Engineer: The target is a BppU N-terminal domain-containing protein.

Target sequence: MFEARFEQVSNRADWVQPFEIVDDDTGETITDFTGVEVTIEVREQGSSYARLSASIDNGKITDLGNGVLEWQFPRSDMTGLCSGSYEIGVTIERDDLTTQYLIGIVPIVDGIVSI

Starting minibinder: PPYYYREFQYFLYRIEKLAEKNPEKFAKKREKIREKFEEREEEIEEKFGEDFDEEGQEEFIEFMKELVLEDDDVDEELLEILRNLRFVRIKRNQ

Co-folded model of the target and the binder:
């Protein structure tokens, strides 16, 4: 289980987050994602339903090289979310093995809608 | 590569994305920041050359904020990038 601190995120803006995956056994950052799928899901607390889903396959996670990953949810994805605390989980799939981690809680806040 | 280098390359990447949308505003700013970073690289290596934790990352982000603010203009888009420059580290456990 991970503990991560997330800055609050507006439901009226794009959400762009750099991240890395560290192998806990070696302490080294994973830099080669060949044959690896990474999925980020955001859901309401206590819900099994993902309100947002980003993966390498769906193009909402970008591999920027040197172990740097970036997830992105455009504003159009964000506007459907009510303010509140959301859970963020990651799923890593390689060689028919799937591991899932809850990585933290993100506060989603109402943004200013008017110009 | 050291953590500071990855952080800086990611910052340049985000500025490049802004420059694609508003090249008049951001193209020269990206190059100015690169030049300032390169001029101080020995200092940066001494202070940030070892891999850092969250506290070290905050120190590096404050350093980058000072680099950006050396220009006359305070730019809200660049400050927003710096506020979101914190990498989330996901430890793969068993």
């Amino acid at each position: 289980m991970f503990e991560a601190r997330f800055e609050q995120v507006s439901n009226r803006a794009d959400w762009v987050q750099p991240f890395e995956i560290v192998d806990d056994d070696t302490g080294e950052t994973i830099t080669d994602f060949t044959g690896v799928e990474v999925t980020i899901e955001v859901r309401e607390q206590g819900s099994s339903y993902a309100r947002l889903s980003a993966s390498i396959d769906n193009g909402k996670i970008t591999d920027l090289g040197n172990g740097v990953l970036e997830w992105q949810f455009p504003r159009s994805d964000m506007t459907g979310l009510c303010s509140g605390s959301y859970e963020i989980g990651v799923t890593i799939e390689r060689d028919d093995l799937t591991t899932q981690y809850l990585i933290g809680i993100v506060p989603i806040v109402d943004g200013i809608v008017s110009i | 590569p050291p953590y500071y280098y990855r952080e800086f390359q990611y910052f340049l990447y985000r500025i490049e994305k802004l420059a694609e949308k508003n090249p008049e505003k951001f193209a020269k700013k990206r190059e100015k920041i690169r030049e300032k970073f390169e001029e101080r690289e020995e200092e940066i290596e001494e202070k940030f050359g070892e891999d850092f934790d969250e506290e070290g990352q905050e120190e590096f982000i404050e350093f980058m904020k000072e680099l950006v603010l050396e220009d006359d203009d305070v730019d809200e888009e660049l400050l927003e990038i710096l506020r979101n420059l914190r990498f989330v580290r996901i430890k793969r456990n068993q």

Analyst: Every structure and outcome here is a computed prediction, with no binding measurements behind it.

Engineer: The first trial makes R14Y and Q94Y. Binder Arg14, in the first helix, rests against target Val16, while the terminal Gln94 grazes target Asp25. How would these mutations change engagement?

Analyst: They greatly weaken predicted engagement. Tyr14 leaves Val16 to hydrogen-bond with target Glu70, and Tyr94 still only grazes Asp25. The contacts don't explain so large a drop. The starting design stays.

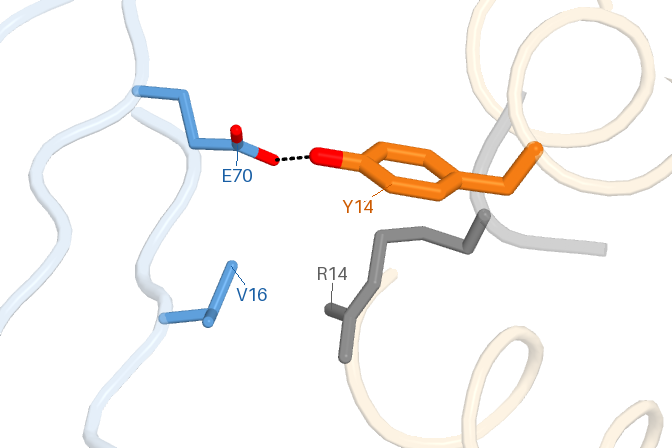
R14Y near target Val16 and Glu70, with the old side chain gray, the new one orange and target residues blue. These views use one predicted model apiece and draw its polar contacts as dashes; only those that persist from model to model count as bonds in the text.

Engineer: Binder Tyr10 touches target Pro18 and Leu64 and hydrogen-bonds to Glu70. Val88, in the binder's strand, sits against target Phe6, Gln17 and Phe19. Do Y10R and V88R make a weaker binder?

Analyst: Yes, far weaker in the prediction, with no reliable bound arrangement. Both mutations put charge beside nonpolar groups, which is probably costly, though either could be responsible.

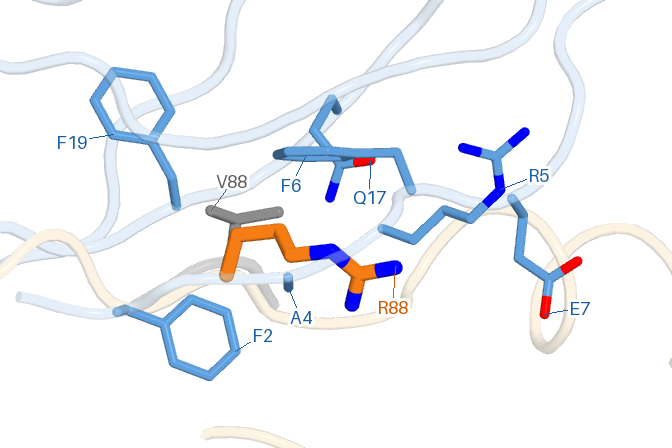
V88R among target residues including Phe6, Gln17 and Phe19.

Engineer: In the binder's loops, Phe87 contacts target Pro18 and Val68, and Asn93 makes a backbone hydrogen bond to target Tyr101. Does binding get worse or better with F87Y and N93A?

Analyst: Much worse, by prediction. Tyr87 keeps the old contacts and adds target Glu20, while Ala93 merely brushes target Met1. Binder Arg92 loses its backbone bonds to target Val22 and Asp24. The added hydroxyl may fit poorly, or the tail may sit less well.

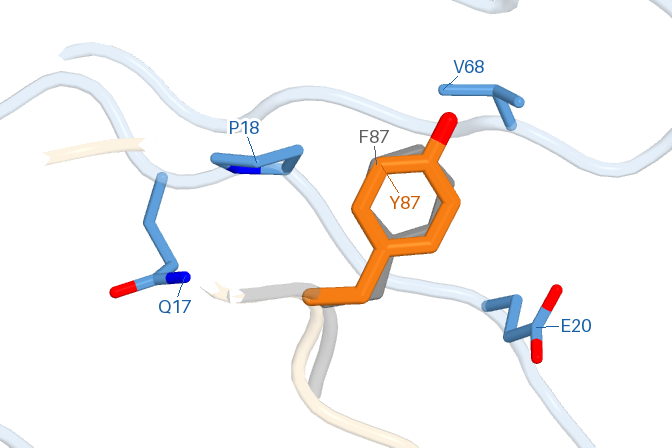
F87Y beside target Gln17, Pro18, Glu20 and Val68.

Engineer: Binder Pro1 touches target Asn66, and the strand's Ile90 nestles among target Phe19, Ile21, Val90 and Ile103. Do P1L and I90L leave binding unchanged?

Analyst: Yes, predicted binding is about the same, so neither is kept. Both leucines preserve the contacts, and Leu90 adds target Phe2, suggesting this hydrophobic patch accepts either isomer. Binder Arg92 loses its backbone bonds here too, so that loss alone hardly explains the previous trial.

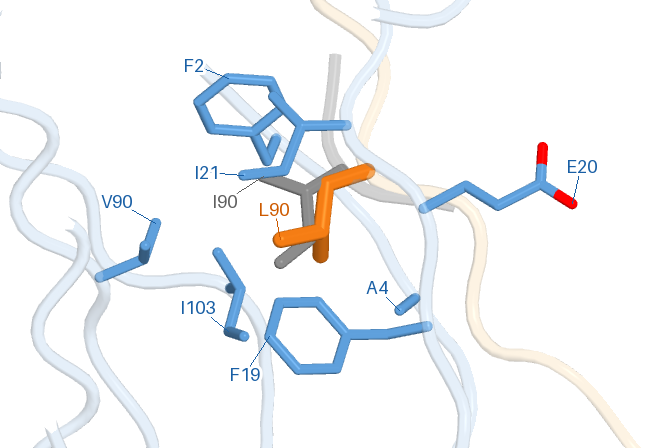
I90L among target residues including Phe2, Phe19, Ile21, Val90 and Ile103.

Engineer: Binder Glu16 and Lys32, in the first and second helices, have no lasting target contact. How would E16A and K32R change engagement?

Analyst: They leave modelled engagement essentially unchanged. The replacements also stay clear of the target, which probably explains it. Neither carries forward.

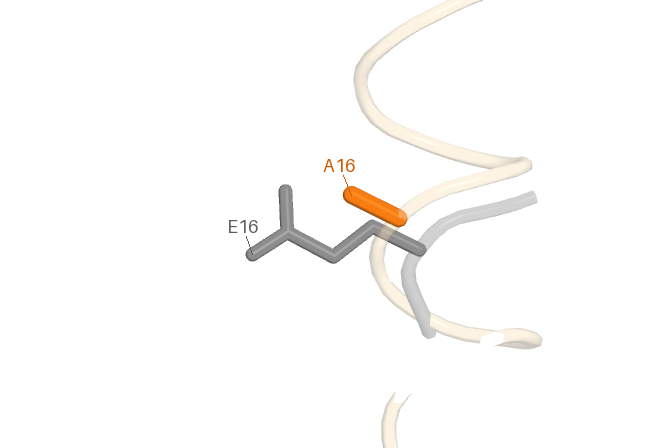
E16A, with no target residue close enough to be drawn.

Engineer: Binder Arg6, in the first helix, forms a salt bridge with target Glu20 and touches Asn66 and Val68. Binder Val88 pairs its backbone with target Pro18 and Glu20. Do R6I and V88P weaken binding?

Analyst: Yes, it is predicted to be much weaker. The binder shifts, and Ile6 only skims target Val68. Pro88 loses the Pro18 bond and the contact with target Phe19. Proline has no amide hydrogen to donate, so it likely disrupts strand pairing, though the missing salt bridge may also matter.

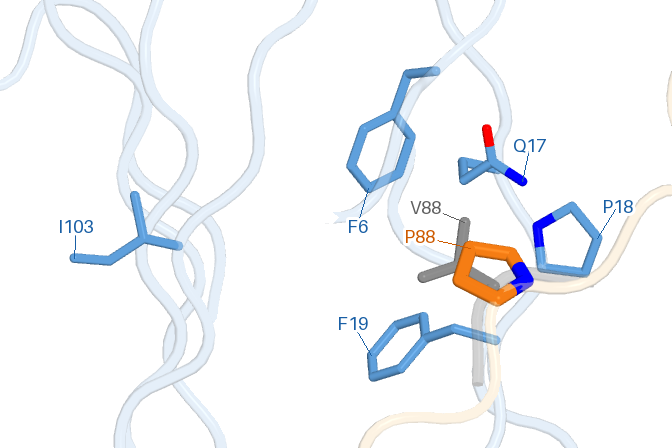
V88P near target Phe6, Gln17, Pro18, Phe19 and Ile103.

Engineer: Y10R returns with V88K, replacing the binder's ring against target Pro18 and its valine against target Phe6 and Phe19. Is binding worse or better?

Analyst: Far worse, the prediction says, and again no dependable placement emerges. Lysine seems no remedy, but since both trials include Y10R, the cost of charge at position 88 isn't isolated.

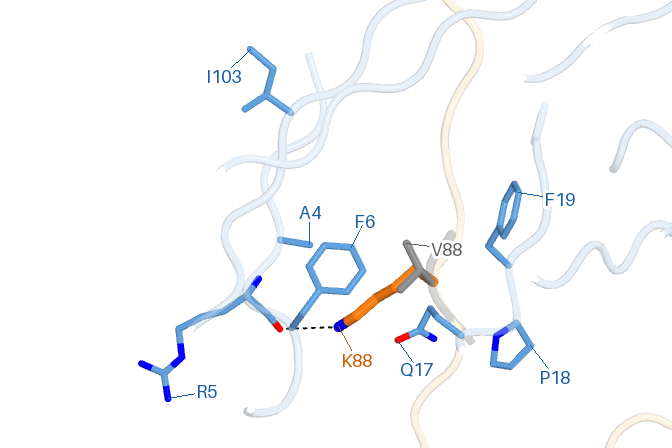
V88K among target residues including Phe6, Gln17 and Phe19.

Engineer: Binder Tyr13 leans on target Leu64. Arg86, in the loop before the binder's strand, forms a salt bridge with target Glu7 and a backbone hydrogen bond to Gln17. Do Y13R and R86F leave binding unchanged?

Analyst: No, predicted binding goes down. Arg13 keeps Leu64 and gains a salt bridge to target Glu70, while Phe86 keeps the Gln17 bond but loses Glu7. The new charge pair may not make up for the old one.

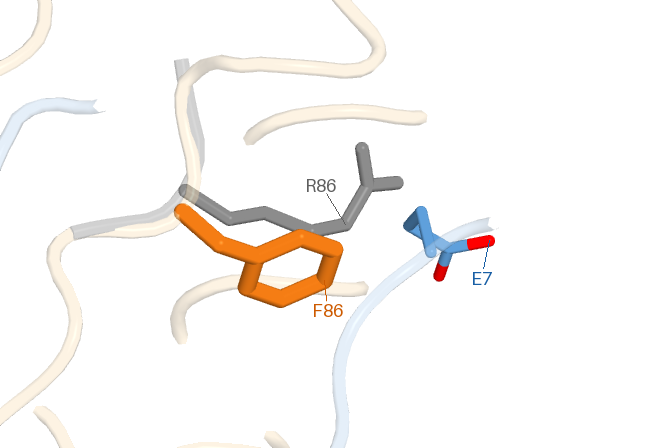
R86F beside target Glu7.

Engineer: How would Y13R with F87W change engagement? The binder's original rings meet target Leu64 from position 13, and Pro18 and Val68 from position 87.

Analyst: They sharply weaken computed engagement. Both replacements retain those partners, but binder Arg6 loses target Val68 and binder Arg14 loses target Val16. Tryptophan's bulk might nudge the helix, though Arg13 could contribute.

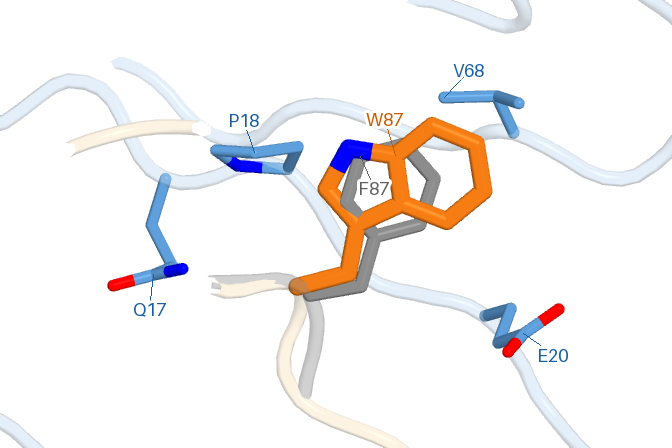
F87W beside target Gln17, Pro18, Glu20 and Val68.

Engineer: Binder Asn84, in the fourth helix, lightly touches target Val16 and Pro18. The strand's Arg89 lies against target Glu20 in a salt bridge. Do N84E and R89I make a weaker binder?

Analyst: Yes, a weaker one is predicted. Glu84 makes no stable contact, and Ile89 trades Glu20 for target Val22. Leaving Glu20 uncovered may hurt, as may adding negative charge near an acidic target.

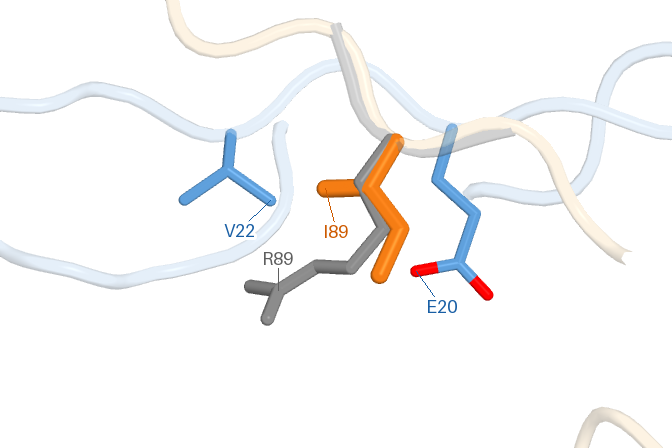
R89I near target Glu20 and Val22.

Engineer: Y13N shrinks the binder residue on target Leu64, and E62D alters a third-helix residue with no regular target contact. Does binding get worse or better?

Analyst: Most likely neither, going by the prediction. Asn13 scarcely reaches Leu64, suggesting the ring there is dispensable. The starting sequence remains the best design so far.

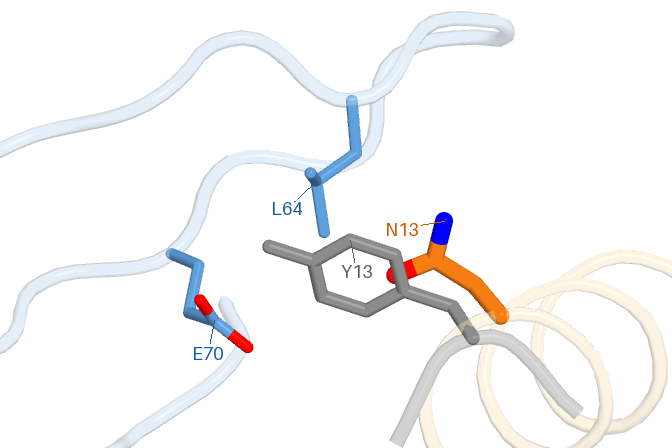
Y13N near target Leu64 and Glu70.

Engineer: Y10M replaces the binder tyrosine on target Pro18, Leu64 and Glu70, and K91Q replaces a strand lysine touching target Phe2. Is binding unchanged?

Analyst: No, predicted binding falls steeply, and the binder's placement becomes uncertain. Every trial replacing Tyr10 has ended this way, so its ring and hydroxyl probably matter, although it never changes alone.

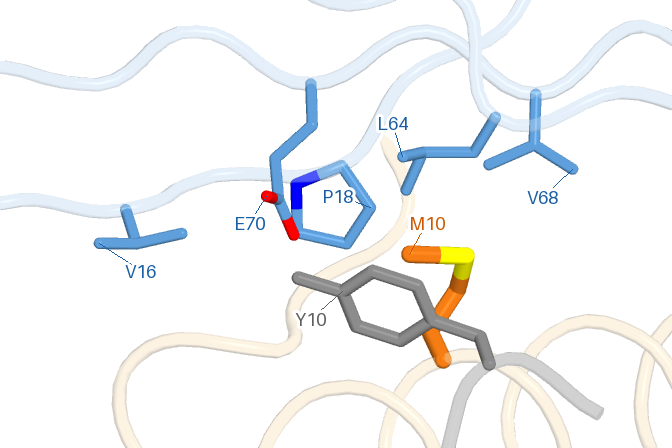
Y10M among target Val16, Pro18, Leu64, Val68 and Glu70.

Engineer: Binder Tyr3, in the first helix, just brushes target Glu20, the salt-bridge partner of binder Arg89. How would Y3L and R89W change engagement?

Analyst: They strengthen predicted engagement, and both join the best design so far. Leu3 still only brushes Glu20. Trp89 lies against it, and binder Phe87 now does too. The salt bridge therefore seems replaceable, perhaps because a broad ring covers Glu20 where isoleucine doesn't, but Leu3 may share the credit.

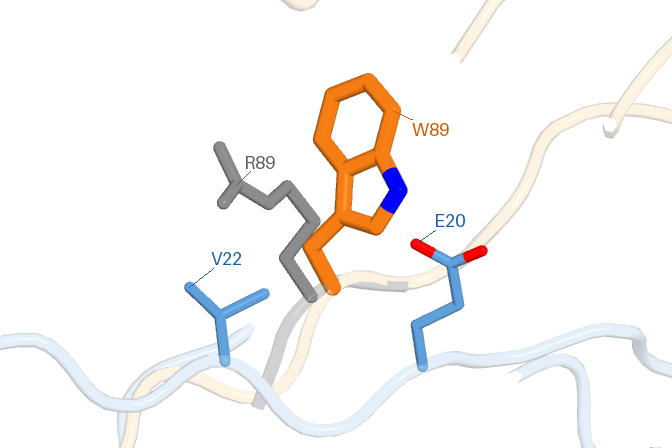
R89W near target Glu20 and Val22.

Engineer: In that design, binder Arg86 still pairs with target Glu7, while binder Arg92 touches target Phe2 and bonds to the backbone of Val22 and Asp24. Do R86Y and R92M weaken binding?

Analyst: Yes, greatly, in the prediction. Tyr86 touches Glu7 without a salt bridge. Met92 keeps the backbone bonds and meets target Ile21, Ile30 and Ile92, but binder Pro1 and Arg6 come off target Asn66. The new hydrophobic contacts apparently cannot offset the losses.

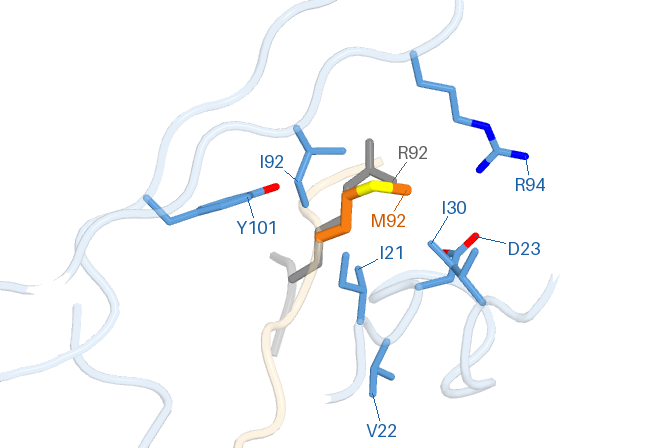
R92M among target residues including Ile21, Val22, Ile30 and Ile92.

Engineer: Binder Arg6 and Arg86 form salt bridges with target Glu20 and Glu7, respectively. Is binding worse or better with R6K and R86E?

Analyst: It is expected to be worse, so neither is kept. Lys6 preserves its bridge and packing, adding a hydrogen bond to target Asn66's backbone. Glu86 cannot pair with the like-charged Glu7, making it the likelier cause.

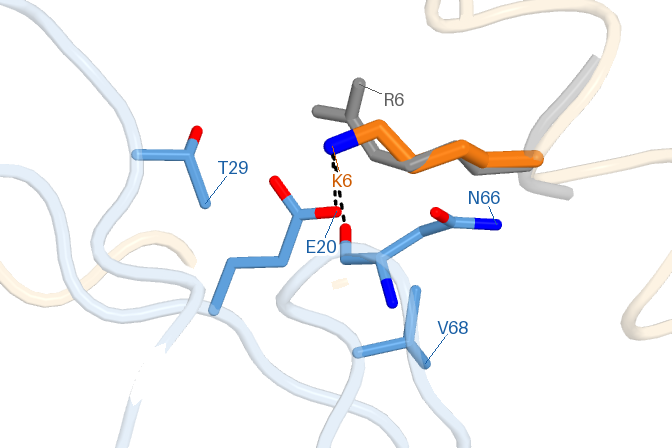
R6K near target Glu20, Thr29, Asn66 and Val68.

Engineer: Binder Tyr5, in the first helix, has no persistent target contact. Binder Asn93 now hydrogen-bonds to target Met1's backbone and rests on Asp24. Do Y5E and N93H leave binding unchanged?

Analyst: No, predicted binding goes up, and both carry forward. His93 stays against Asp24 and hydrogen-bonds to it and to target Glu3. Binder Trp89 gains a hydrogen bond to target Glu20. Histidine plausibly secures the tail between acidic loop residues, though Glu5, still off the interface, could help indirectly.

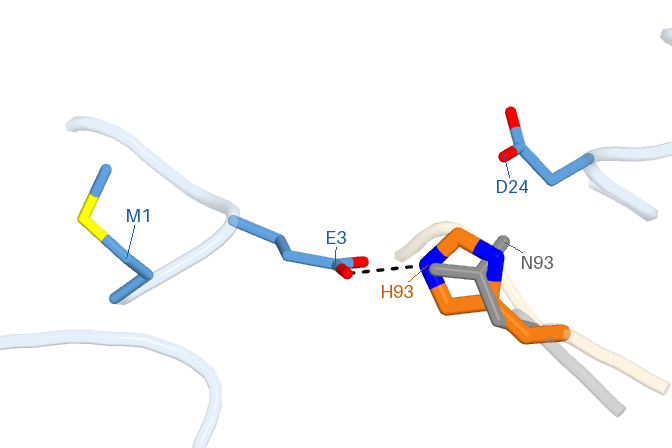
N93H near target Met1, Glu3 and Asp24.

Engineer: Binder Tyr13 touches target Leu64, and binder Trp89 covers target Glu20 and Val22 while making that hydrogen bond. How would Y13W and W89F change engagement?

Analyst: They weaken predicted engagement relative to the best design so far. Trp13 keeps Leu64 and adds target Glu70. Phe89 retains the packing but cannot donate the hydrogen bond, and binder Ile90 trades target Ile103 for Leu102. The smaller ring may suit Glu20 less well, though Trp13 could also be responsible.

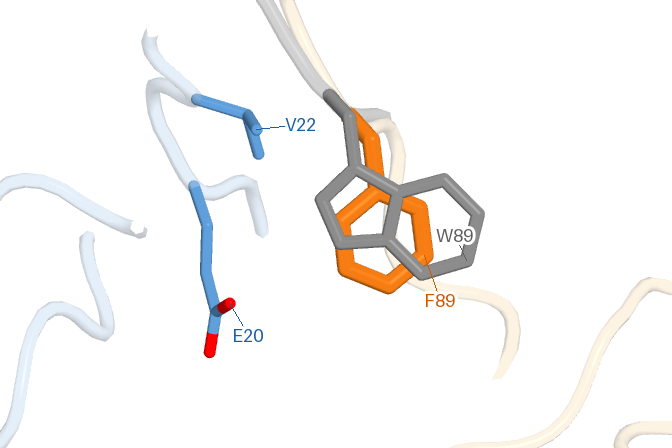
W89F near target Glu20 and Val22.

Engineer: Which design is best overall?

Analyst: The one carrying Y3L, Y5E, R89W and N93H. It is predicted to bind far better than the start, with a confidently modelled interface.

Final sequence: PPLYEREFQYFLYRIEKLAEKNPEKFAKKREKIREKFEEREEEIEEKFGEDFDEEGQEEFIEFMKELVLEDDDVDEELLEILRNLRFVWIKRHQ

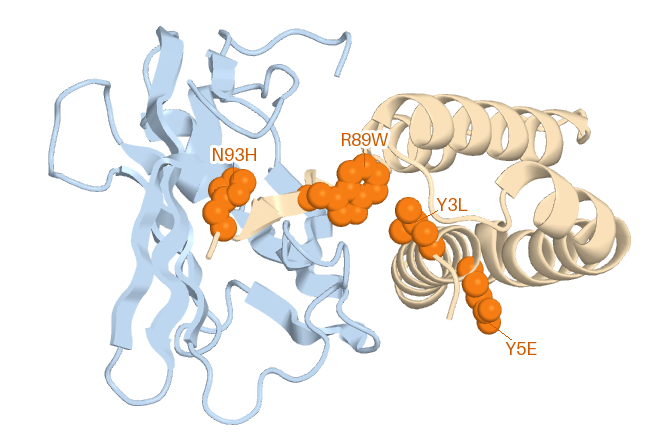
The final complex, with the target pale blue, the binder pale orange and side chains differing from the start as orange spheres.

Engineer: What does this target want from a binder?

Analyst: The predictions favor a strand whose backbone pairs with target Pro18, Glu20, Val22 and Asp24, with valine at binder position 88 and isoleucine or leucine at 90 facing the hydrophobic patch. Alongside, they favor binder Tyr10 and Phe87 over target Pro18. The target's acidic residues appear to want positive charges or hydrogen-bond donors: binder Arg86 for Glu7, Arg6 and Trp89 for Glu20, and His93 for Glu3 and Asp24.

Because the mutations come in pairs, these preferences are inferences. They argue against replacing binder Tyr10, enlarging Phe87, putting charge or proline at 88, or removing the positive charge at 86.